Target, a bacterial RyR domain-containing protein: MAGNSLYEGIPNELLQCVEELAKHVHDMWAEEKKRQGWSYGLHRDDTKKTSPCLIPYEDLPDYEKDYDRVTAVETIKFLINNGYTITKK

Starting binder, a nanobody: DVQLVESGGGLVQPGGSLRLSCAASESDIIGYAMAWYRQGPGEQRELVAVITRPGIQLYADSVKGRFTISRDNAKNMVYLLMSNLRPEDTAVYYCNRGRAGPWGQGTQVTVSS

Predicted starting complex, target first:
Amino acid sequence: MAGNSLYEGIPNELLQCVEELAKHVHDMWAEEKKRQGWSYGLHRDDTKKTSPCLIPYEDLPDYEKDYDRVTAVETIKFLINNGYTITKK
Amino acid sequence: DVQLVESGGGLVQPGGSLRLSCAASESDIIGYAMAWYRQGPGEQRELVAVITRPGIQLYADSVKGRFTISRDNAKNMVYLLMSNLRPEDTAVYYCNRGRAGPWGQGTQVTVSS
Repeated sequence: MAGNSLYEGIPNELLQCVEELAKHVHDMWAEEKKRQGWSYGLHRDDTKKTSPCLIPYEDLPDYEKDYDRVTAVETIKFLINNGYTITKK
Repeated sequence: DVQLVESGGGLVQPGGSLRLSCAASESDIIGYAMAWYRQGPGEQRELVAVITRPGIQLYADSVKGRFTISRDNAKNMVYLLMSNLRPEDTAVYYCNRGRAGPWGQGTQVTVSS
């Protein structure tokens, strides 16, 4: 996993949550793209509205997952930096 | 689809600075995260920095405190300001737009003593 500093500042107990949240970020992006008329295609084509990323998160190349991981990390850090405590019930 | 052209690379002495630019065309970058990656000889491509759509910045540990990523959505540009450069920063630097955006041709940065 490139750039381990991406997880700097994330409590160890939340590290699993980062990957789950990254998957959720991807899934929500994919749902919105499908609502806009996008479908899977081997190549991104904005005219035909195809994307090779309309696949399960687990099948994405690491550099695509990295964008989702960044979003997840910063979301968690935003909450912590604004005084919230995150606990799993 | 979007086209990305990186520029601003060059030969620089250790401790020096460079500013890389990534010019996007054919499509805007407003709705996308943008990133810089780099690849040294015989190495795998490594994430350097990301700037998200709202402007949140994240950095690889190896460059934190020395590099700054920024974006100018109105000009369709992304930048990487590199300071206190080290020989280990020698690589081809690539700009990329997330969600299966294309890779640019890259710009070579060489830091030599």

The site combines target helix residues N4, S5, L6, H26, W29, Y63, E64, D66, Y67, D68, V70, T71, V73, E74 and K77 with loop residues A2, G3, E8, R44, D46 and C53. Numbering runs sequentially along each chain, without an antibody scheme. Every structure and binding effect here is predicted by computation, not measured. Each binder mutant is built on and compared with the incumbent, the best design so far. At first this is the starting nanobody, which has no reliable modelled position on the target.

Q: What does L58H/N96M do, in CDR2 and CDR3?

A: It is predicted to be deleterious. Position 58 becomes more polar and 96 more hydrophobic, but neither design docks convincingly, so contacts cannot explain the result.

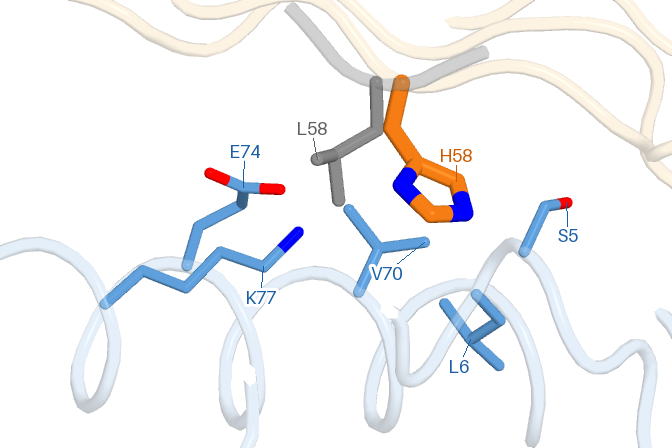
L58H near target L6, V70 and E74, with the old side chain gray, the new one orange and target residues blue. Only one of the repeated predictions is pictured each time, with dashes for its possible hydrogen bonds; some don't hold up in repeat predictions, and the text doesn't count them.

Q: How does Y32I/R99P fare, in CDR1 and CDR3?

A: It comes out behind in the prediction. An aromatic ring and a positive charge are removed, and proline restricts the backbone. Placement remains uncertain.

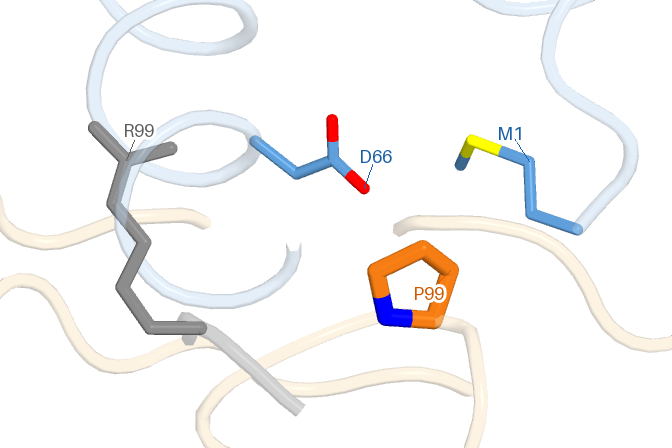
R99P near target M1 and D66, with the old binder laid onto the new pose.

Q: What about S27D/Y32L/A35I, all in CDR1?

A: This mutant is inferior by the score. An acid and two aliphatic side chains produce no dependable interface.

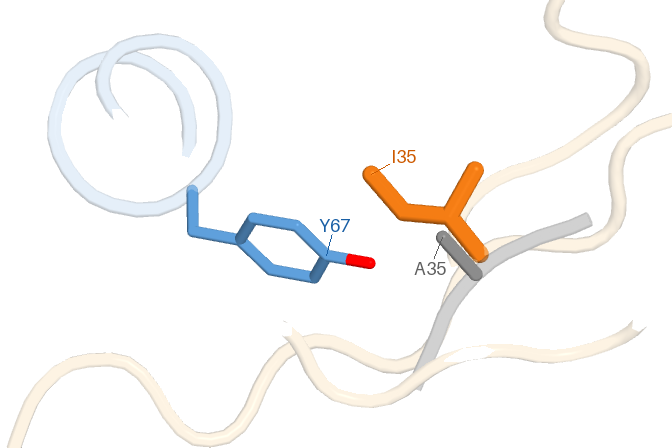
A35I beside target Y67.

Q: What follows from S27E/Y32R/N96F?

A: The prediction is that it is harmful. CDR1 gains two opposite charges and CDR3 a ring, with the binding mode still unresolved.

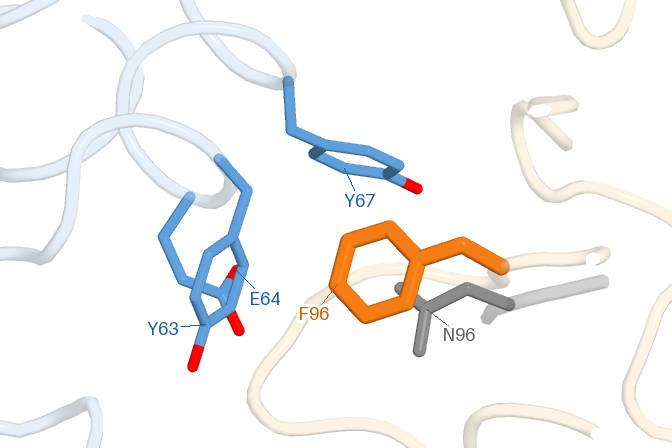
N96F near target Y63, E64 and Y67.

Q: How does Y32L/R97Y compare?

A: It falls behind in the prediction. CDR1 loses a tyrosine and CDR3 gains one, but there are no trustworthy contacts to interpret.

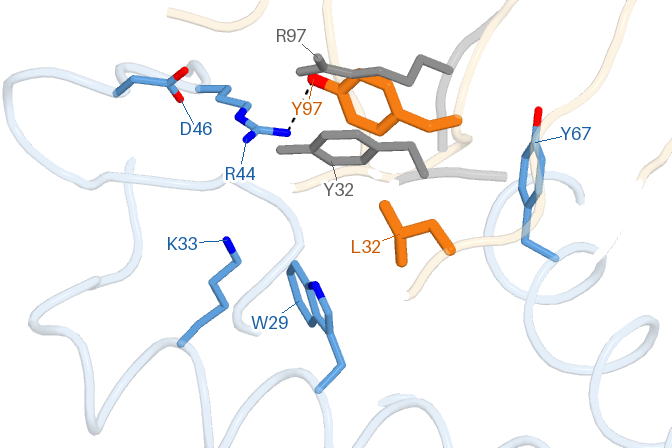
R97Y and Y32L with target W29, R44 and Y67.

Q: What is the effect of Y32F/A35P?

A: The pair is predicted to be deleterious. Binder position 32 loses its hydroxyl and 35 its backbone hydrogen-bond donor, though without a settled pose the cause is unknown.

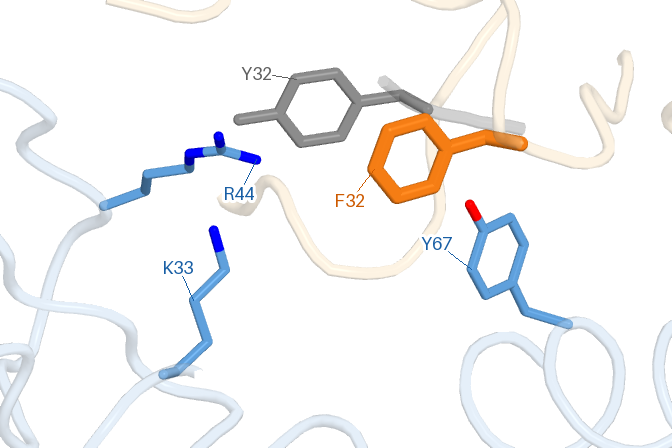
Y32F near target K33, R44 and Y67.

Q: Where does L58I/R97D stand?

A: By the score, it is inferior. Moving a side-chain branch in CDR2 and reversing a charge in CDR3 leave the docking unclear.

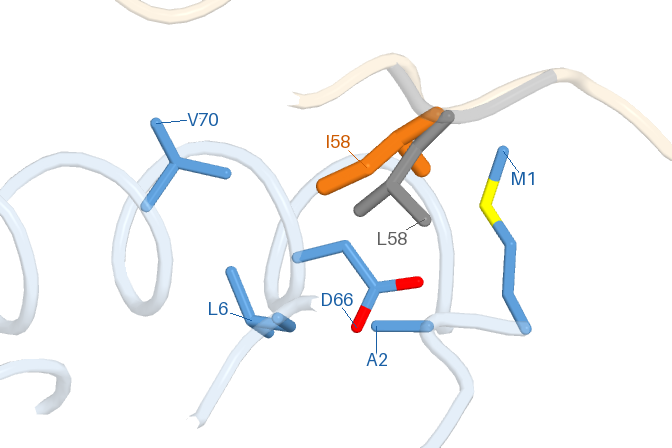
L58I near target L6, D66 and V70, with the old binder laid onto the new pose.

Q: What happens with A35Y/L58F/N96S?

A: It is predicted to be harmful. Two added rings and a smaller polar residue give no credible complex.

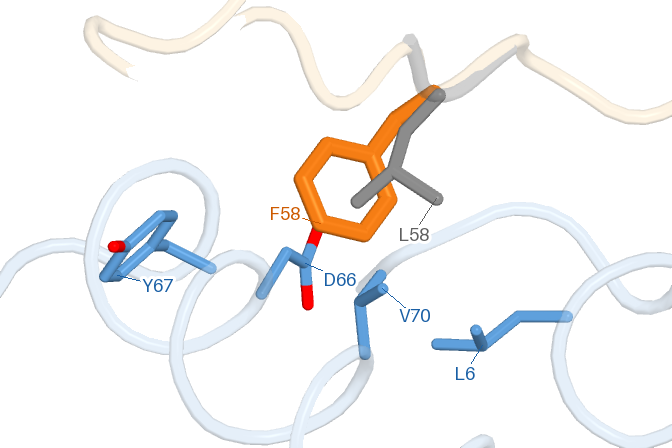
L58F near target L6, Y67 and V70, with the old binder laid onto the new pose.

Q: And V50Y/R99D, in CDR2 and CDR3?

A: It comes out behind in the prediction. Position 50 grows and 99 turns acidic, again without reliable placement. The starting nanobody remains the incumbent.

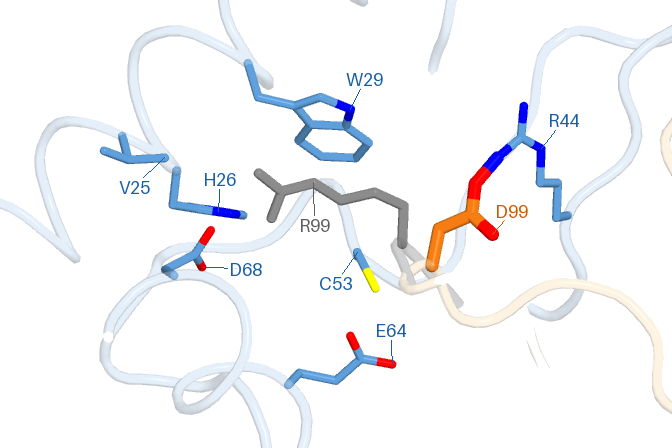
R99D near target H26, W29 and D68.

Q: How does I30S/A33M/R99K fare?

A: It is predicted to be strongly beneficial and becomes the incumbent. A defined interface now appears. In CDR1, M33 rests against target Y67 and V70 and forms a backbone hydrogen bond with Y67, while S30 makes no lasting contact.

In CDR3, K99 forms a salt bridge with target D68, a hydrogen bond with H26 and a backbone hydrogen bond with E64, and lies against W29. Lysine plausibly fits because its hydrocarbon stem suits the aromatic ring and its charged tip suits the acid. Flexible methionine can likewise follow a hydrophobic surface. The three substitutions arrive together, so none earns sole credit.

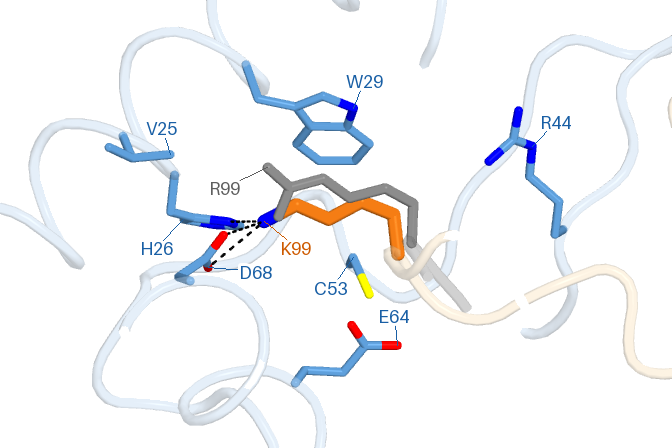
R99K among target H26, W29, E64 and D68.

Q: What does G98A/A100Y do in CDR3?

A: It is far inferior by the score. G98 only grazes target E64 and Y67, whereas A98 sits against Y67. A100 contacts target P52 and has a backbone hydrogen bond with E64; Y100 makes both kinds of contact with R44 instead. Binder R97 also loses its backbone bond with target Y67. The added bulk, or the loss of glycine's flexibility, may disturb the loop's fit.

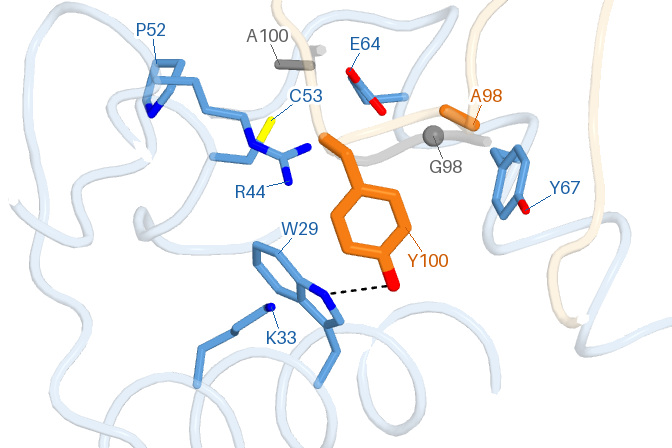
A100Y and G98A with target R44, P52, E64 and Y67.

Q: What comes of M33F/V50I/K99R?

A: The combination is predicted to be very harmful. F33 still touches target Y67 and V70 but lacks methionine's backbone bond. I50 adds target D66 to valine's V70 contact. R99 keeps target W29, E64 and D68 and gains a backbone bond with R44, but loses H26.

The pose shifts: binder Y37 and N96 gain contacts while R45, L47 and R97 lose some. Three larger side chains may displace the binder, and the new contacts apparently do not compensate.

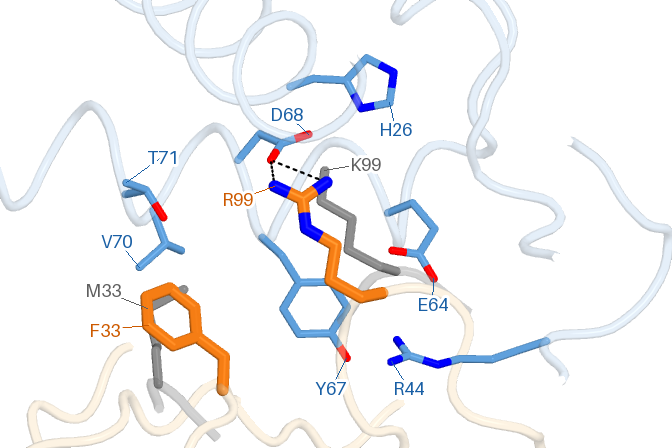
K99R and M33F with target H26, Y67, D68 and V70.

Q: How does L58Y/A100D compare?

A: It comes out ahead in the prediction and is carried forward. In CDR2, L58 touches target V70 and E74. Y58 keeps both, reaches M1, L6 and V73, and hydrogen-bonds to E74. A ring with a hydroxyl seems well suited to a hydrophobic patch edged by an acid.

D100 gives up alanine's contacts with target P52 and E64 and only brushes W29, K33 and R44. Binder T52 now meets target E74, and the backbone bond of binder K99 switches from target E64 to R44. Binder R97 no longer lies close to target R44, which may ease repulsion. Either substitution could contribute.

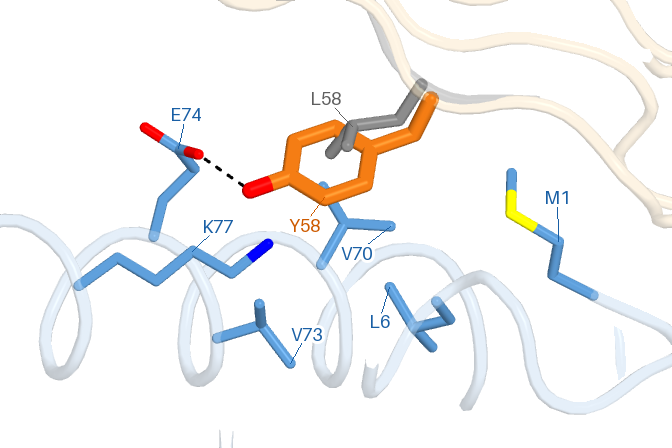
L58Y beside target L6, V70, V73 and E74.

Q: What is the result of D28S/M33I/K99R?

A: It falls far behind in the prediction. Position 28 in CDR1 has no stable contact before or after. I33 retains packing with target Y67 but loses V70 and the backbone bond. R99 keeps target H26, W29 and D68 but loses C53 and R44. Binder L47, D61 and K64 also lose contacts.

Since arginine bonds to target H26 here, losing that bond cannot explain both K99R mutants. Both also replace binder M33 and lose its backbone bond, so the effects of positions 33 and 99 cannot be separated.

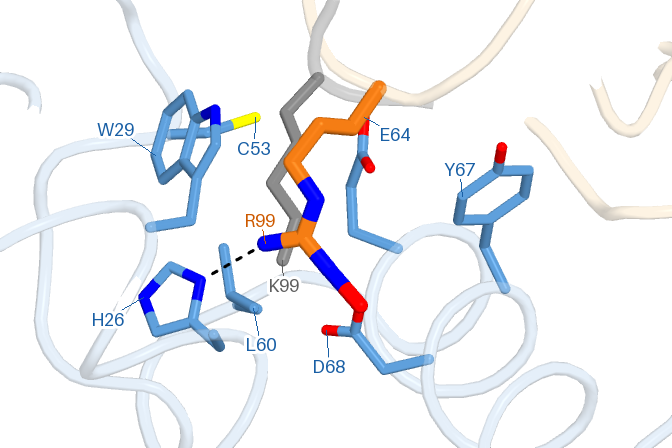
K99R among target H26, W29, C53 and D68.

Q: How about Y58R/Y59M/G101E?

A: It is predicted to be deleterious. R58 forms a salt bridge with target E74 and hydrogen-bonds to the backbone of S5 and L6. However, it gives up tyrosine's packing with M1, V70 and V73 and brings positive charge near target K77.

In CDR2, M59 forms a backbone bond with target S5, which Y59 hardly reaches. Position 101 in CDR3 only skims target R44 either way. Binder L47 and I56 lose contact with target M1 and E74, respectively. The new polar bonds may not repay the lost hydrophobic cover.

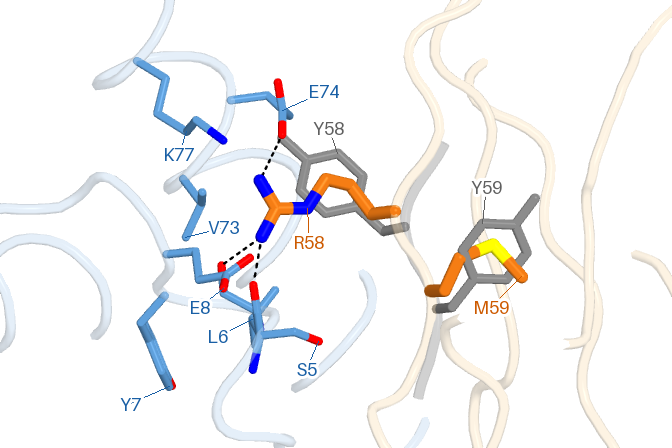
Y58R and Y59M with target S5, L6, E74 and K77.

Q: What does I56N/G101K do?

A: It is superior by the score and becomes the incumbent. In CDR2, I56 simply leans on target E74, while N56 keeps that contact and adds a hydrogen bond. An amide is a natural partner for a carboxylate, which may account for the gain. K101, like glycine, scarcely meets target R44, though an indirect effect is possible.

Binder M33 gains target T71, binder A60 gains target A2, and binder D100 forms a backbone bond with target R44. Binder L47 and K64 lose some packing.

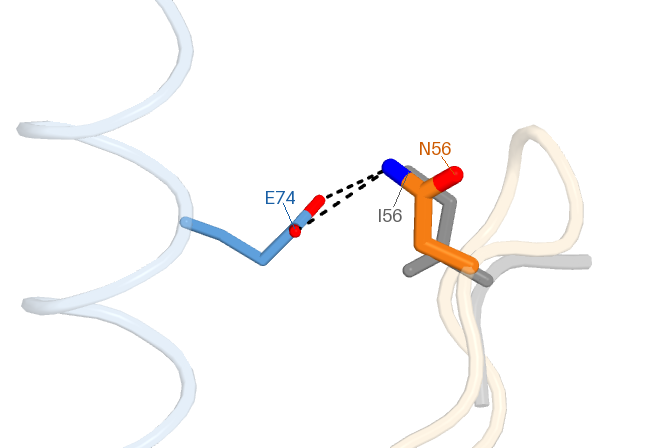
I56N beside target E74.

The best design carries I30S/A33M/I56N/L58Y/R99K/A100D/G101K. It is far superior to the start by the score, and its interface is predicted with confidence.

Final sequence: DVQLVESGGGLVQPGGSLRLSCAASESDISGYMMAWYRQGPGEQRELVAVITRPGNQYYADSVKGRFTISRDNAKNMVYLLMSNLRPEDTAVYYCNRGKDKPWGQGTQVTVSS

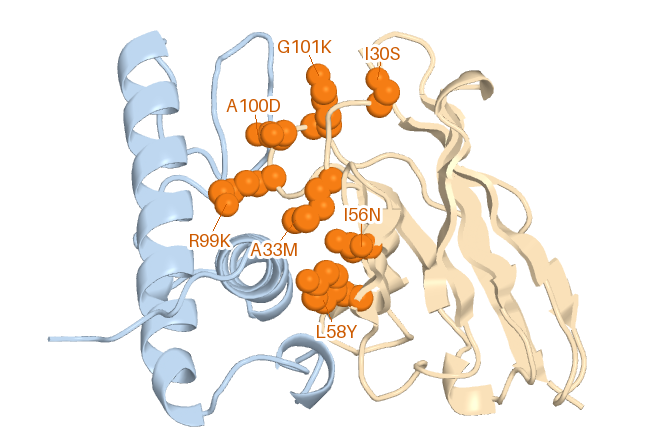
The whole final complex, with the target pale blue, the binder pale orange and side chains that differ from the start as orange spheres.

For this target, the predictions favor a flexible hydrophobic side chain, methionine, at binder 33 against target Y67, V70 and T71. They favor lysine at binder 99, beside target H26 and W29 and paired with D68. Tyrosine at binder 58 covers target L6, V70 and V73, and joins asparagine at binder 56 in hydrogen-bonding to target E74. Aspartate at binder 100 bonds with target W29 and R44.

The framework also carries the modelled interface. Binder Y37, R45, L47 and W103 surround target Y63, binder D61 engages target residues 2 to 5, and binder K64 pairs with target E8.

The predictions disfavor adding bulk at binder 98 and 100 together, replacing M33 and K99 together, and trading the ring at 58 for a positive charge near target K77. Every mutant combines substitutions, so these preferences are inferred from combinations.